# Editing a minibinder against a GXWXG protein

The target is a GXWXG protein from Atheliaceae.

Target sequence: MSSPEQEFLNLLSKLDKSEAVSTETVGSVYEKLESITDPAFLTKGTGRWRGHSLSYDHPGHQMLVSMKWAGKVFHSKDDVDPVMQFDEDGKWVLNETLGHAQLREMVWNGKNTLAMIYDSFPVIDYFRSVNSDTVMGVMDNKTLRDAGPYYFYLTRA

Starting binder sequence: DELIAAFNAFSDAVQRGRLDPEEGEEAFEELFAMILEEYEEVEREVGPSPKLREALEALRNADYRNKPSEFFFLFLKFMAILNKLKKLR

Modelled complex:
């Protein structure tokens, strides 16, 4: 039986080979991952995490590609920059339209984990750990639930 | 995708203060014309969709200047419905 980390790596291998991976398969990997309960897991060091989209069929994917999404920066529990973009010099700049966020523990689908709550709109991202340098996230936007869940992962920058 | 790129360019220009109110309204009309063109193509191909029409009208009336995050997610909602319907063609 493969570990959850190995199942995540297998998922990435399929995506690298342009193999179709269903949202259900991505979600099944996410649900096996361990919770994160300490904000320091995300905020320690530089707090900078490169963003990677997993839900290629979701309109959020094309949106983030067009925006040149770089990742997120977790400055502290109360100070998160969730949508950083690459500028023309390759530096990270905050998308001010989507603004700022904070971190809190929240129960979602029966499991407590660290979540990121946007300051200005009803969107919450729930994180699970793949390993010390990689997390998966799921975005729950109550106005977009008909589009299905949006999955992504972050790697420590 | 041209529409997503146009949306992001418009949203960025408004937020960076590069468009006065008259310029913003003109640019929005151009963006909405592109949105409407996509809507009409899908309606022609798969018939009327009340959900897509509701999303279109929400975008028509969006306060892109004072509620930019709401505008962003209204656009995402429109695109989500639009793309789902395109898979039926």
């Amino acid at each position: 039986m493969s570990s959850p980390e190995q199942e995540f790596l297998n998922l990435l291998s399929k995506l690298d080979k342009s193999e179709a991976v269903s949202t259900e398969t991505v979600g099944s990997v996410y649900e096996k991952l361990e919770s994160i309960t300490d904000p320091a897991f995300l905020t320690k060091g530089t707090g900078r995490w490169r963003g990677h989209s997993l839900s290629y069929d979701h309109p959020g994917h094309q949106m983030l590609v067009s925006m040149k999404w770089a990742g997120k920066v977790f400055h502290s529990k109360d100070d998160v920059d969730p949508v950083m973009q690459f500028d023309e010099d390759g530096k990270w700049v905050l998308n001010e339209t989507l603004g700022h966020a904070q971190l809190r523990e929240m129960v979602w689908n029966g499991k407590n984990t660290l979540a990121m709550i946007y300051d200005s709109f009803p969107v919450i991202d729930y994180f699970r750990s793949v390993n010390s340098d990689t997390v998966m996230g799921v975005m729950d936007n109550k106005t977009l639930r008909d589009a299905g869940p949006y999955y992504f992962y972050l790697t420590r920058a | 995708d041209e529409l997503i790129a146009a949306f992001n360019a418009f949203s960025d220009a408004v937020q960076r203060g590069r468009l006065d109110p008259e310029e913003g309204e003109e640019a929005f009309e151009e963006l909405f014309a592109m949105i409407l063109e996509e809507y009409e193509e899908v309606e022609r191909e798969v018939g009327p969709s009340p959900k897509l029409r509701e999303a279109l009208e929400a975008l028509r009336n969006a306060d892109y200047r004072n509620k930019p995050s709401e505008f962003f997610f209204l656009f995402l909602k429109f695109m989500a419905i639009l793309n789902k319907l395109k898979k039926l063609r």

All structures and binding outcomes here come from computation, and none has been measured.

## N8V

The binder's N8, in helix 1, hydrogen-bonds to the target's S66. The predicted effect of N8V is favorable for binding. Valine gives up that bond but rests against S66 and M67, so a nonpolar side chain probably suits the methionine's surroundings better than an amide. This mutant becomes the working design.

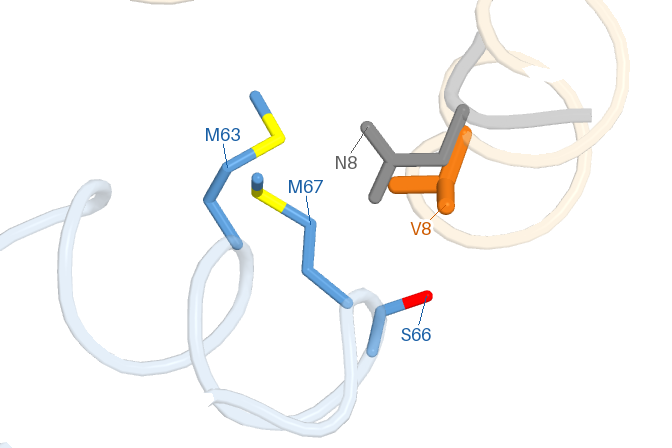
N8V beside target M63, S66 and M67, with the old side chain gray, the new one orange and target residues blue. Each close-up shows one of several predicted models, with close polar atoms joined by dashes; the discussion ignores those that don't recur across predictions.

## Q15I+N83H

Q15, in helix 1, touches the target's E96 and hydrogen-bonds to T97, while N83, in helix 4, grazes P59. This mutant is predicted to bind less avidly than the working design, and is dropped. I15 only touches T97. H83 meets P59 and bonds to the D57 backbone, but the binder's A80 loses P59. The missing bond to T97 may contribute, though the edits cannot be separated.

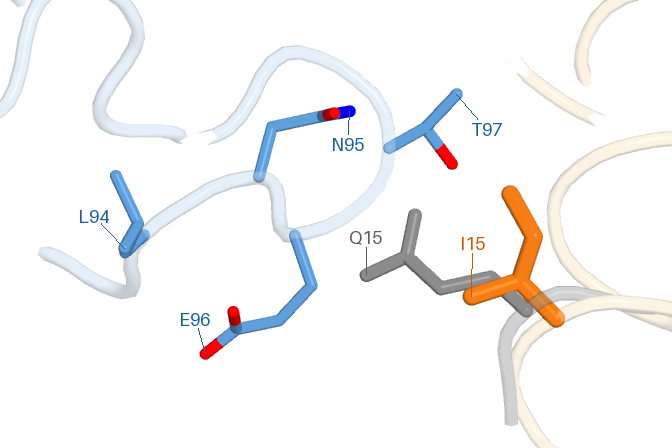
Q15I near target E96 and T97.

## K51F+K87H

K51 in helix 3 and K87 in helix 4 form salt bridges with the target's D146 and D57, respectively. Set against the working design, the mutant's predicted affinity comes out behind, so both lysines stay. Neither replacement keeps a steady target contact. Losing charge pairing is a plausible cause, but the cost could lie mostly at one position.

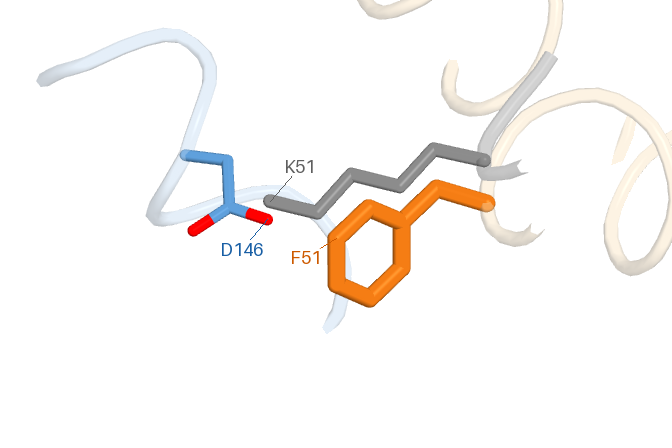
K51F and target D146.

## F7S+K51L+F73M

F7, in helix 1, lies against the target's M63, K51 pairs with D146, and F73, in helix 4, sits among L98, F121 and V123. The mutant loses a great deal of predicted affinity and is discarded. S7 and L51 make no lasting contact, and M73 retains only F121. The binder's F75, L76 and K77 lose contacts too. Reduced nonpolar burial probably outweighs the new contacts that its Q15 and S69 make with T97.

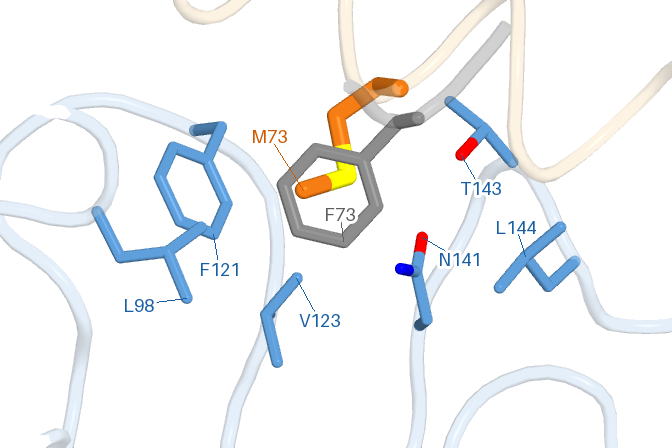
F73M among target L98, F121 and V123.

## F73A

Here only F73 changes, removing the ring that touches the target's L98, F121 and V123. F73A is predicted to disfavor complex formation strongly, and is not kept. Alanine reaches only F121. The binder's S69 gains a bond to the T97 backbone and its F72 picks up F121, yet neither appears to replace a large ring filling this hydrophobic patch.

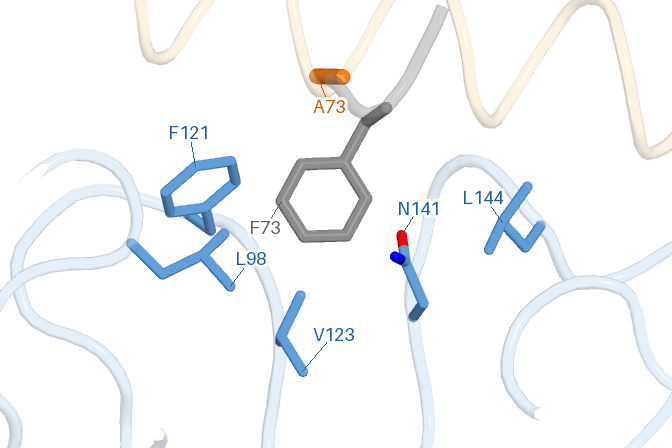
F73A with target L98, F121 and V123.

## F73V+L76I

F73 changes together with its helix 4 neighbor L76, which touches the target's P59, M63 and L144. The computed effect is highly unfavorable for binding, and the working design stands. V73 meets F121 and T143 but misses L98 and V123, while I76 loses P59. Both replacements are hydrophobic, which suggests that reach and shape matter as well.

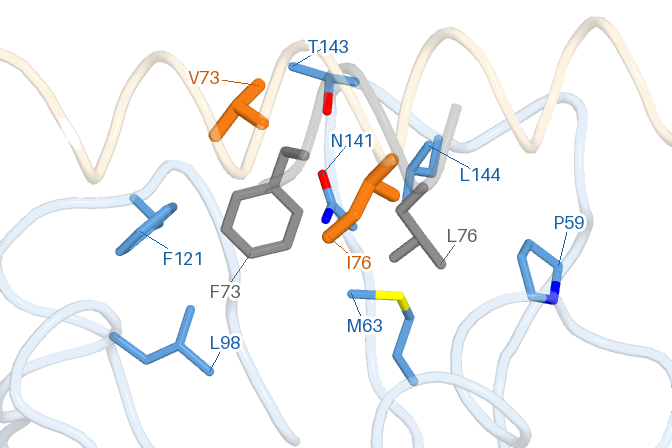
F73V+L76I near target P59, M63, F121, T143 and L144.

## R16K

R16, in helix 1, has no steady contact with the target. R16K is expected to bind about as well as the working design, which keeps its arginine. Lysine preserves the charge and also stays clear of the target, so little change is unsurprising.

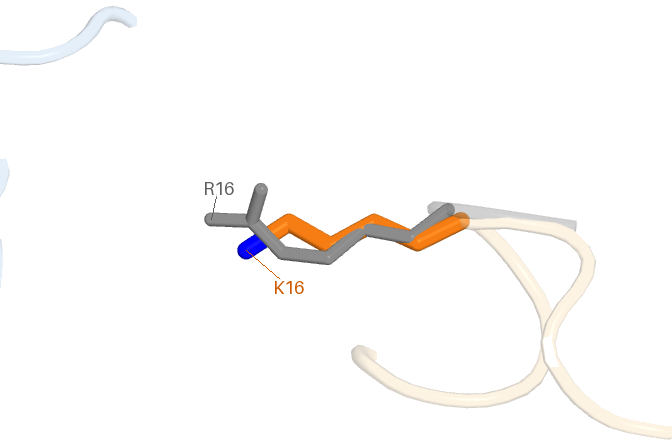
R16K, with no target residue close enough to draw.

## A5D+N83M

A5, in helix 1, only brushes the target's S66, as N83 does P59. In predicted affinity, this mutant comes out ahead and becomes the working design. D5 hydrogen-bonds to S66, a partner left without its bond to position 8 since N8V, and M83 settles against P59. A carboxylate suits a hydroxyl and methionine suits proline's nonpolar ring, so either edit or both could explain the gain.

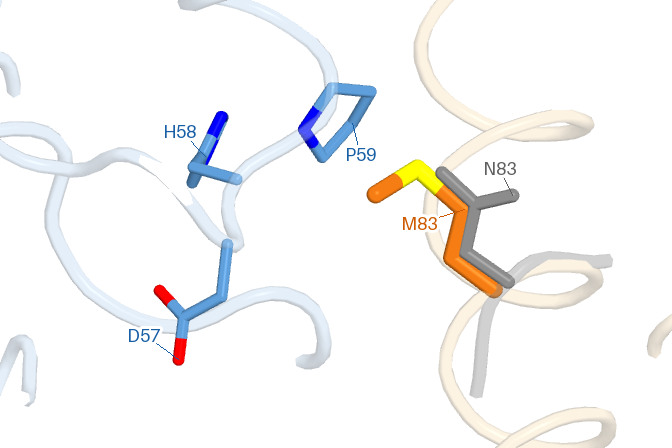
N83M beside target D57, H58 and P59.

## L76T

The binder's L76 lies against the target's P59, M63 and L144. L76T loses affinity in the prediction, and leucine is retained. Threonine keeps P59 and L144 but no longer reaches M63. A shorter, partly polar side chain probably fills this nonpolar site less well.

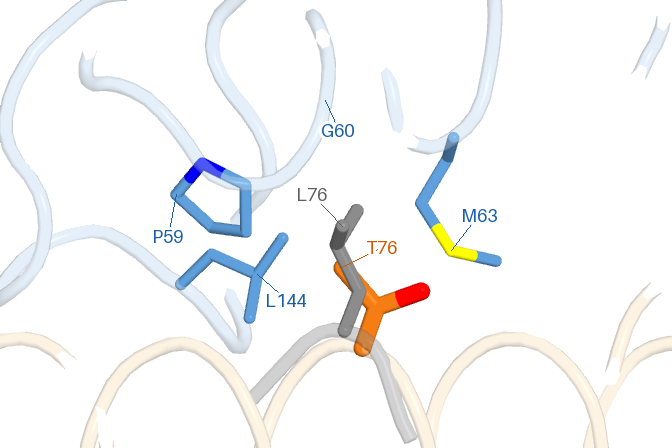
L76T with target P59, M63 and L144.

## F7W+K51E+S69T

F7 touches the target's M63, K51 pairs with D146, and S69, in helix 4, touches F121. Together these edits are expected to leave complex formation about unchanged, and they are not adopted. W7 keeps M63, and T69 keeps F121 while bonding to the T97 backbone. The binder's Q15 loses its own bond to that backbone and its E96 contact. E51 puts a negative charge near D146, so either the salt bridge matters little or the other edits offset its loss.

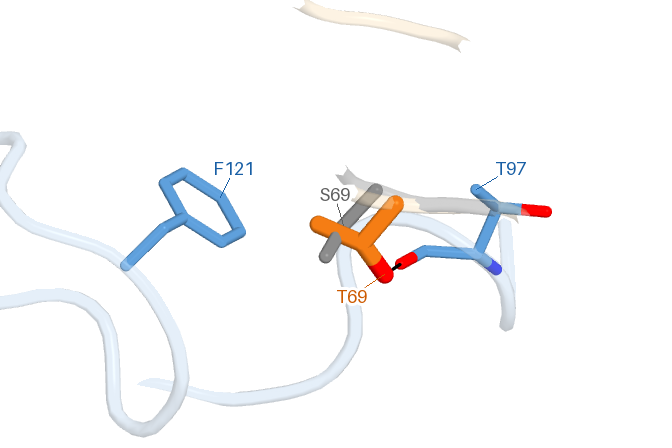
S69T beside target T97 and F121.

## I4N+V8L+F72V

In helix 1, I4 touches the target's Q62 and M63, and V8 touches S66 and M67. F72, in helix 4, spans M63, M67 and L98. The modelled effect is unfavorable for binding, so the mutant is set aside. L8 adds M63, but N4 only skims the target and V72 keeps just L98. Weaker nonpolar packing at positions 4 and 72 may be responsible, though no edit is isolated.

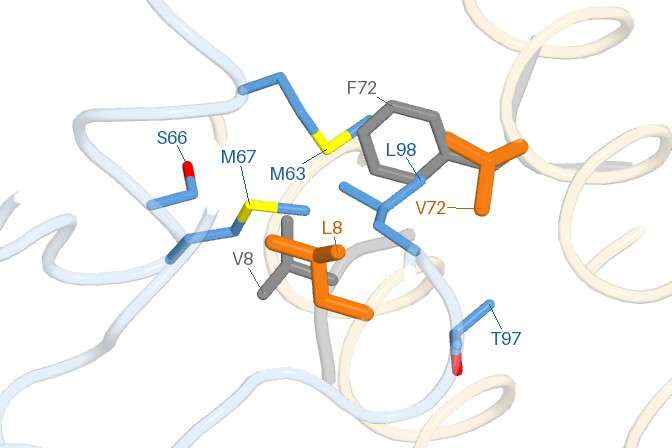
V8L+F72V near target M63, S66, M67 and L98.

## F72G

This edit removes the binder side chain that spans the target's M63, M67 and L98. F72G is predicted to bind far less avidly than the working design, and is discarded. Glycine makes no steady contact, and the binder's Q15 and K77 lose contacts as well, although its P68 gains T97. The edit probably leaves a cavity, and glycine may also loosen the helix.

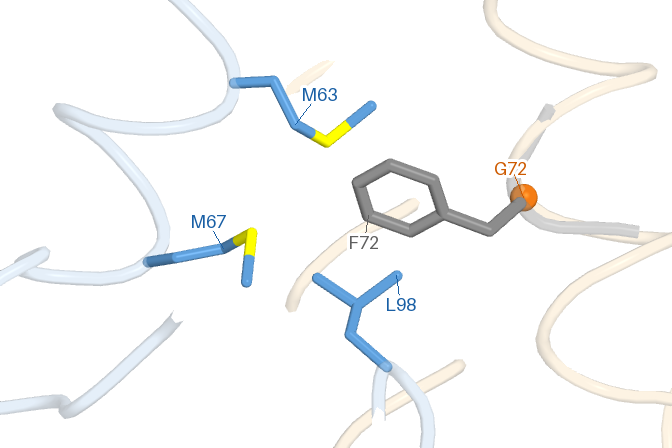
F72G with target M63, M67 and L98.

## Q15R+F72W+F73M

Q15 touches the target's E96 and hydrogen-bonds to T97, while F72 and F73 cover the patch formed by M63, M67, L98, F121 and V123. The mutant's expected affinity falls behind that of the working design, which stays. R15 touches T97 without bonding, W72 keeps the old contacts and adds T97, and M73 holds only F121. Given F73A, losing that ring is a reasonable suspect, and tryptophan cannot be judged separately.

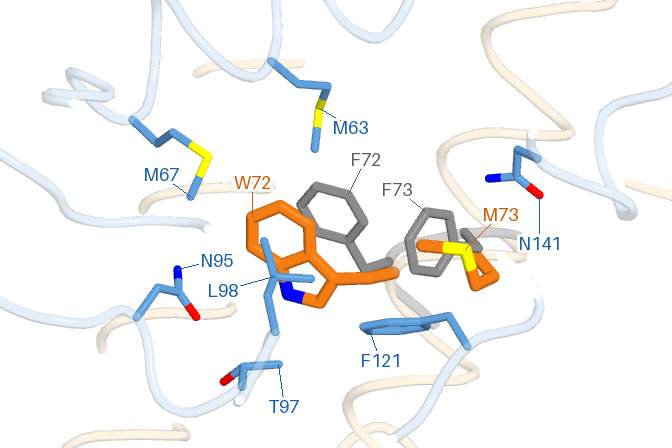
F72W+F73M among target M63, M67, T97, L98 and F121.

## F72L

F72, with its contacts to the target's M63, M67 and L98, again changes alone. F72L roughly keeps its predicted affinity, and the working design retains phenylalanine. Leucine touches only L98, so the methionine contacts seem dispensable here. Compared with glycine, it probably supplies enough hydrophobic bulk. V72 had the same target contact in a mutant that fared worse, but it is smaller and came with other edits.

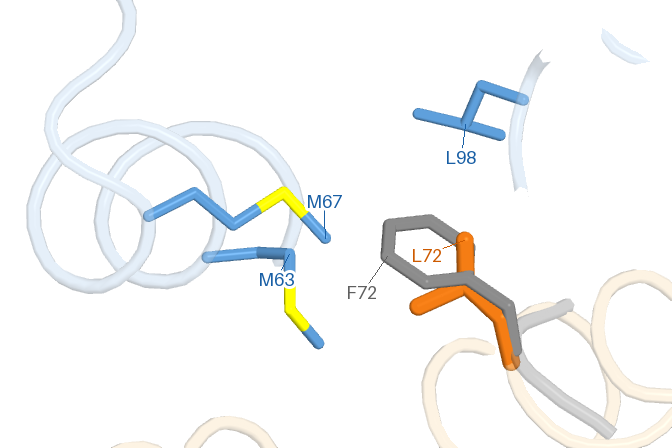
F72L with target M63, M67 and L98.

## V42E+L74K

Neither V42 in helix 2 nor L74 in helix 4 steadily touches the target. V42E+L74K has little computed effect on complex formation and is not carried forward. The new charged side chains also stay out of the interface, which probably explains the tolerance.

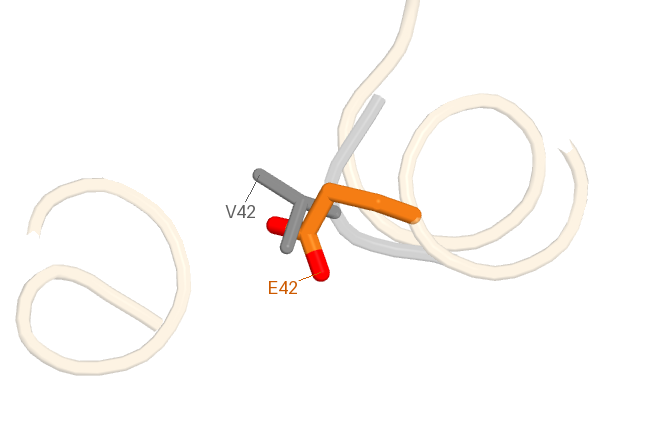
V42E, with no target residue near enough to show.

## L36K

L36, in helix 2, makes no lasting target contact. The predicted effect of L36K is neutral for binding, and the working design is unchanged. Lysine likewise finds no partner on the target.

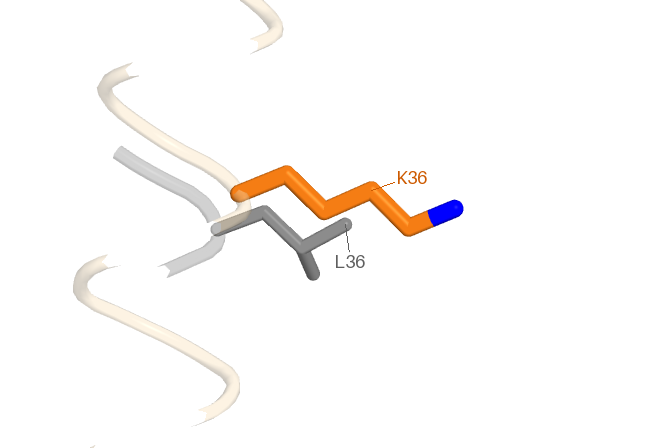
L36K, with no target residue within drawing range.

## V8Y+S11L+E43V

V8 rests against the target's S66 and M67, S11 in helix 1 grazes T97, and E43 in helix 2 has no steady contact. This mutant is predicted to bind more avidly than the working design, and replaces it. Y8 lies against M63, S66 and M67 and hydrogen-bonds to Q85 and N95. L11 still only grazes T97, and V43 stays off the target. The binder's P68 gains T97, while its Q15 loses E96 and the T97 backbone bond. Tyrosine, combining a ring with a far-reaching hydroxyl, is the likeliest contributor, though it is not tested alone.

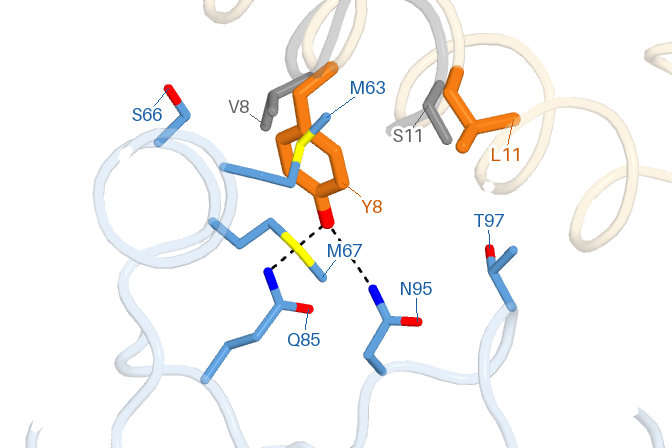
V8Y+S11L near target M63, S66, M67, Q85, N95 and T97.

## The resulting design

The best design overall carries A5D+N8Y+S11L+E43V+N83M relative to the start. Its predicted binding is far better than the starting binder's, and its interface is modelled with confidence.

Final sequence: DELIDAFYAFLDAVQRGRLDPEEGEEAFEELFAMILEEYEEVVREVGPSPKLREALEALRNADYRNKPSEFFFLFLKFMAILMKLKKLR

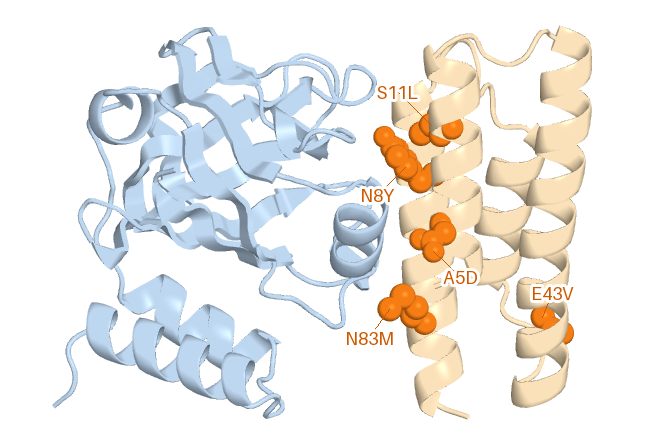
The final complex, with the target pale blue, the binder pale orange and side chains that differ from the start as orange spheres.

## What this target wants from a binder

The predictions favor hydrophobic side chains on binder helices 1 and 4, covering the target's P59, M63, M67, L98, F121, V123 and L144. They favor phenylalanine at binder position 73, leucine at 76, and a sizeable nonpolar residue at 72, where phenylalanine and leucine do about equally well. I4 and a ring at position 7 help cover the target's M63, although their roles are not isolated.

At position 8, valine is favored over asparagine, and the best design has tyrosine, which also bonds to the target's Q85 and N95. D5 facing the target's S66 and M83 facing P59 are favored as a pair. Q15 and the salt bridges from K51 and K87 are reasonable to keep, but the evidence is weaker, especially for K51.

The predictions argue against shrinking position 73, emptying 72, or making 76 short and polar. The edits tried at positions 16, 36, 42 and 74, which make no steady target contact, offer no predicted gain.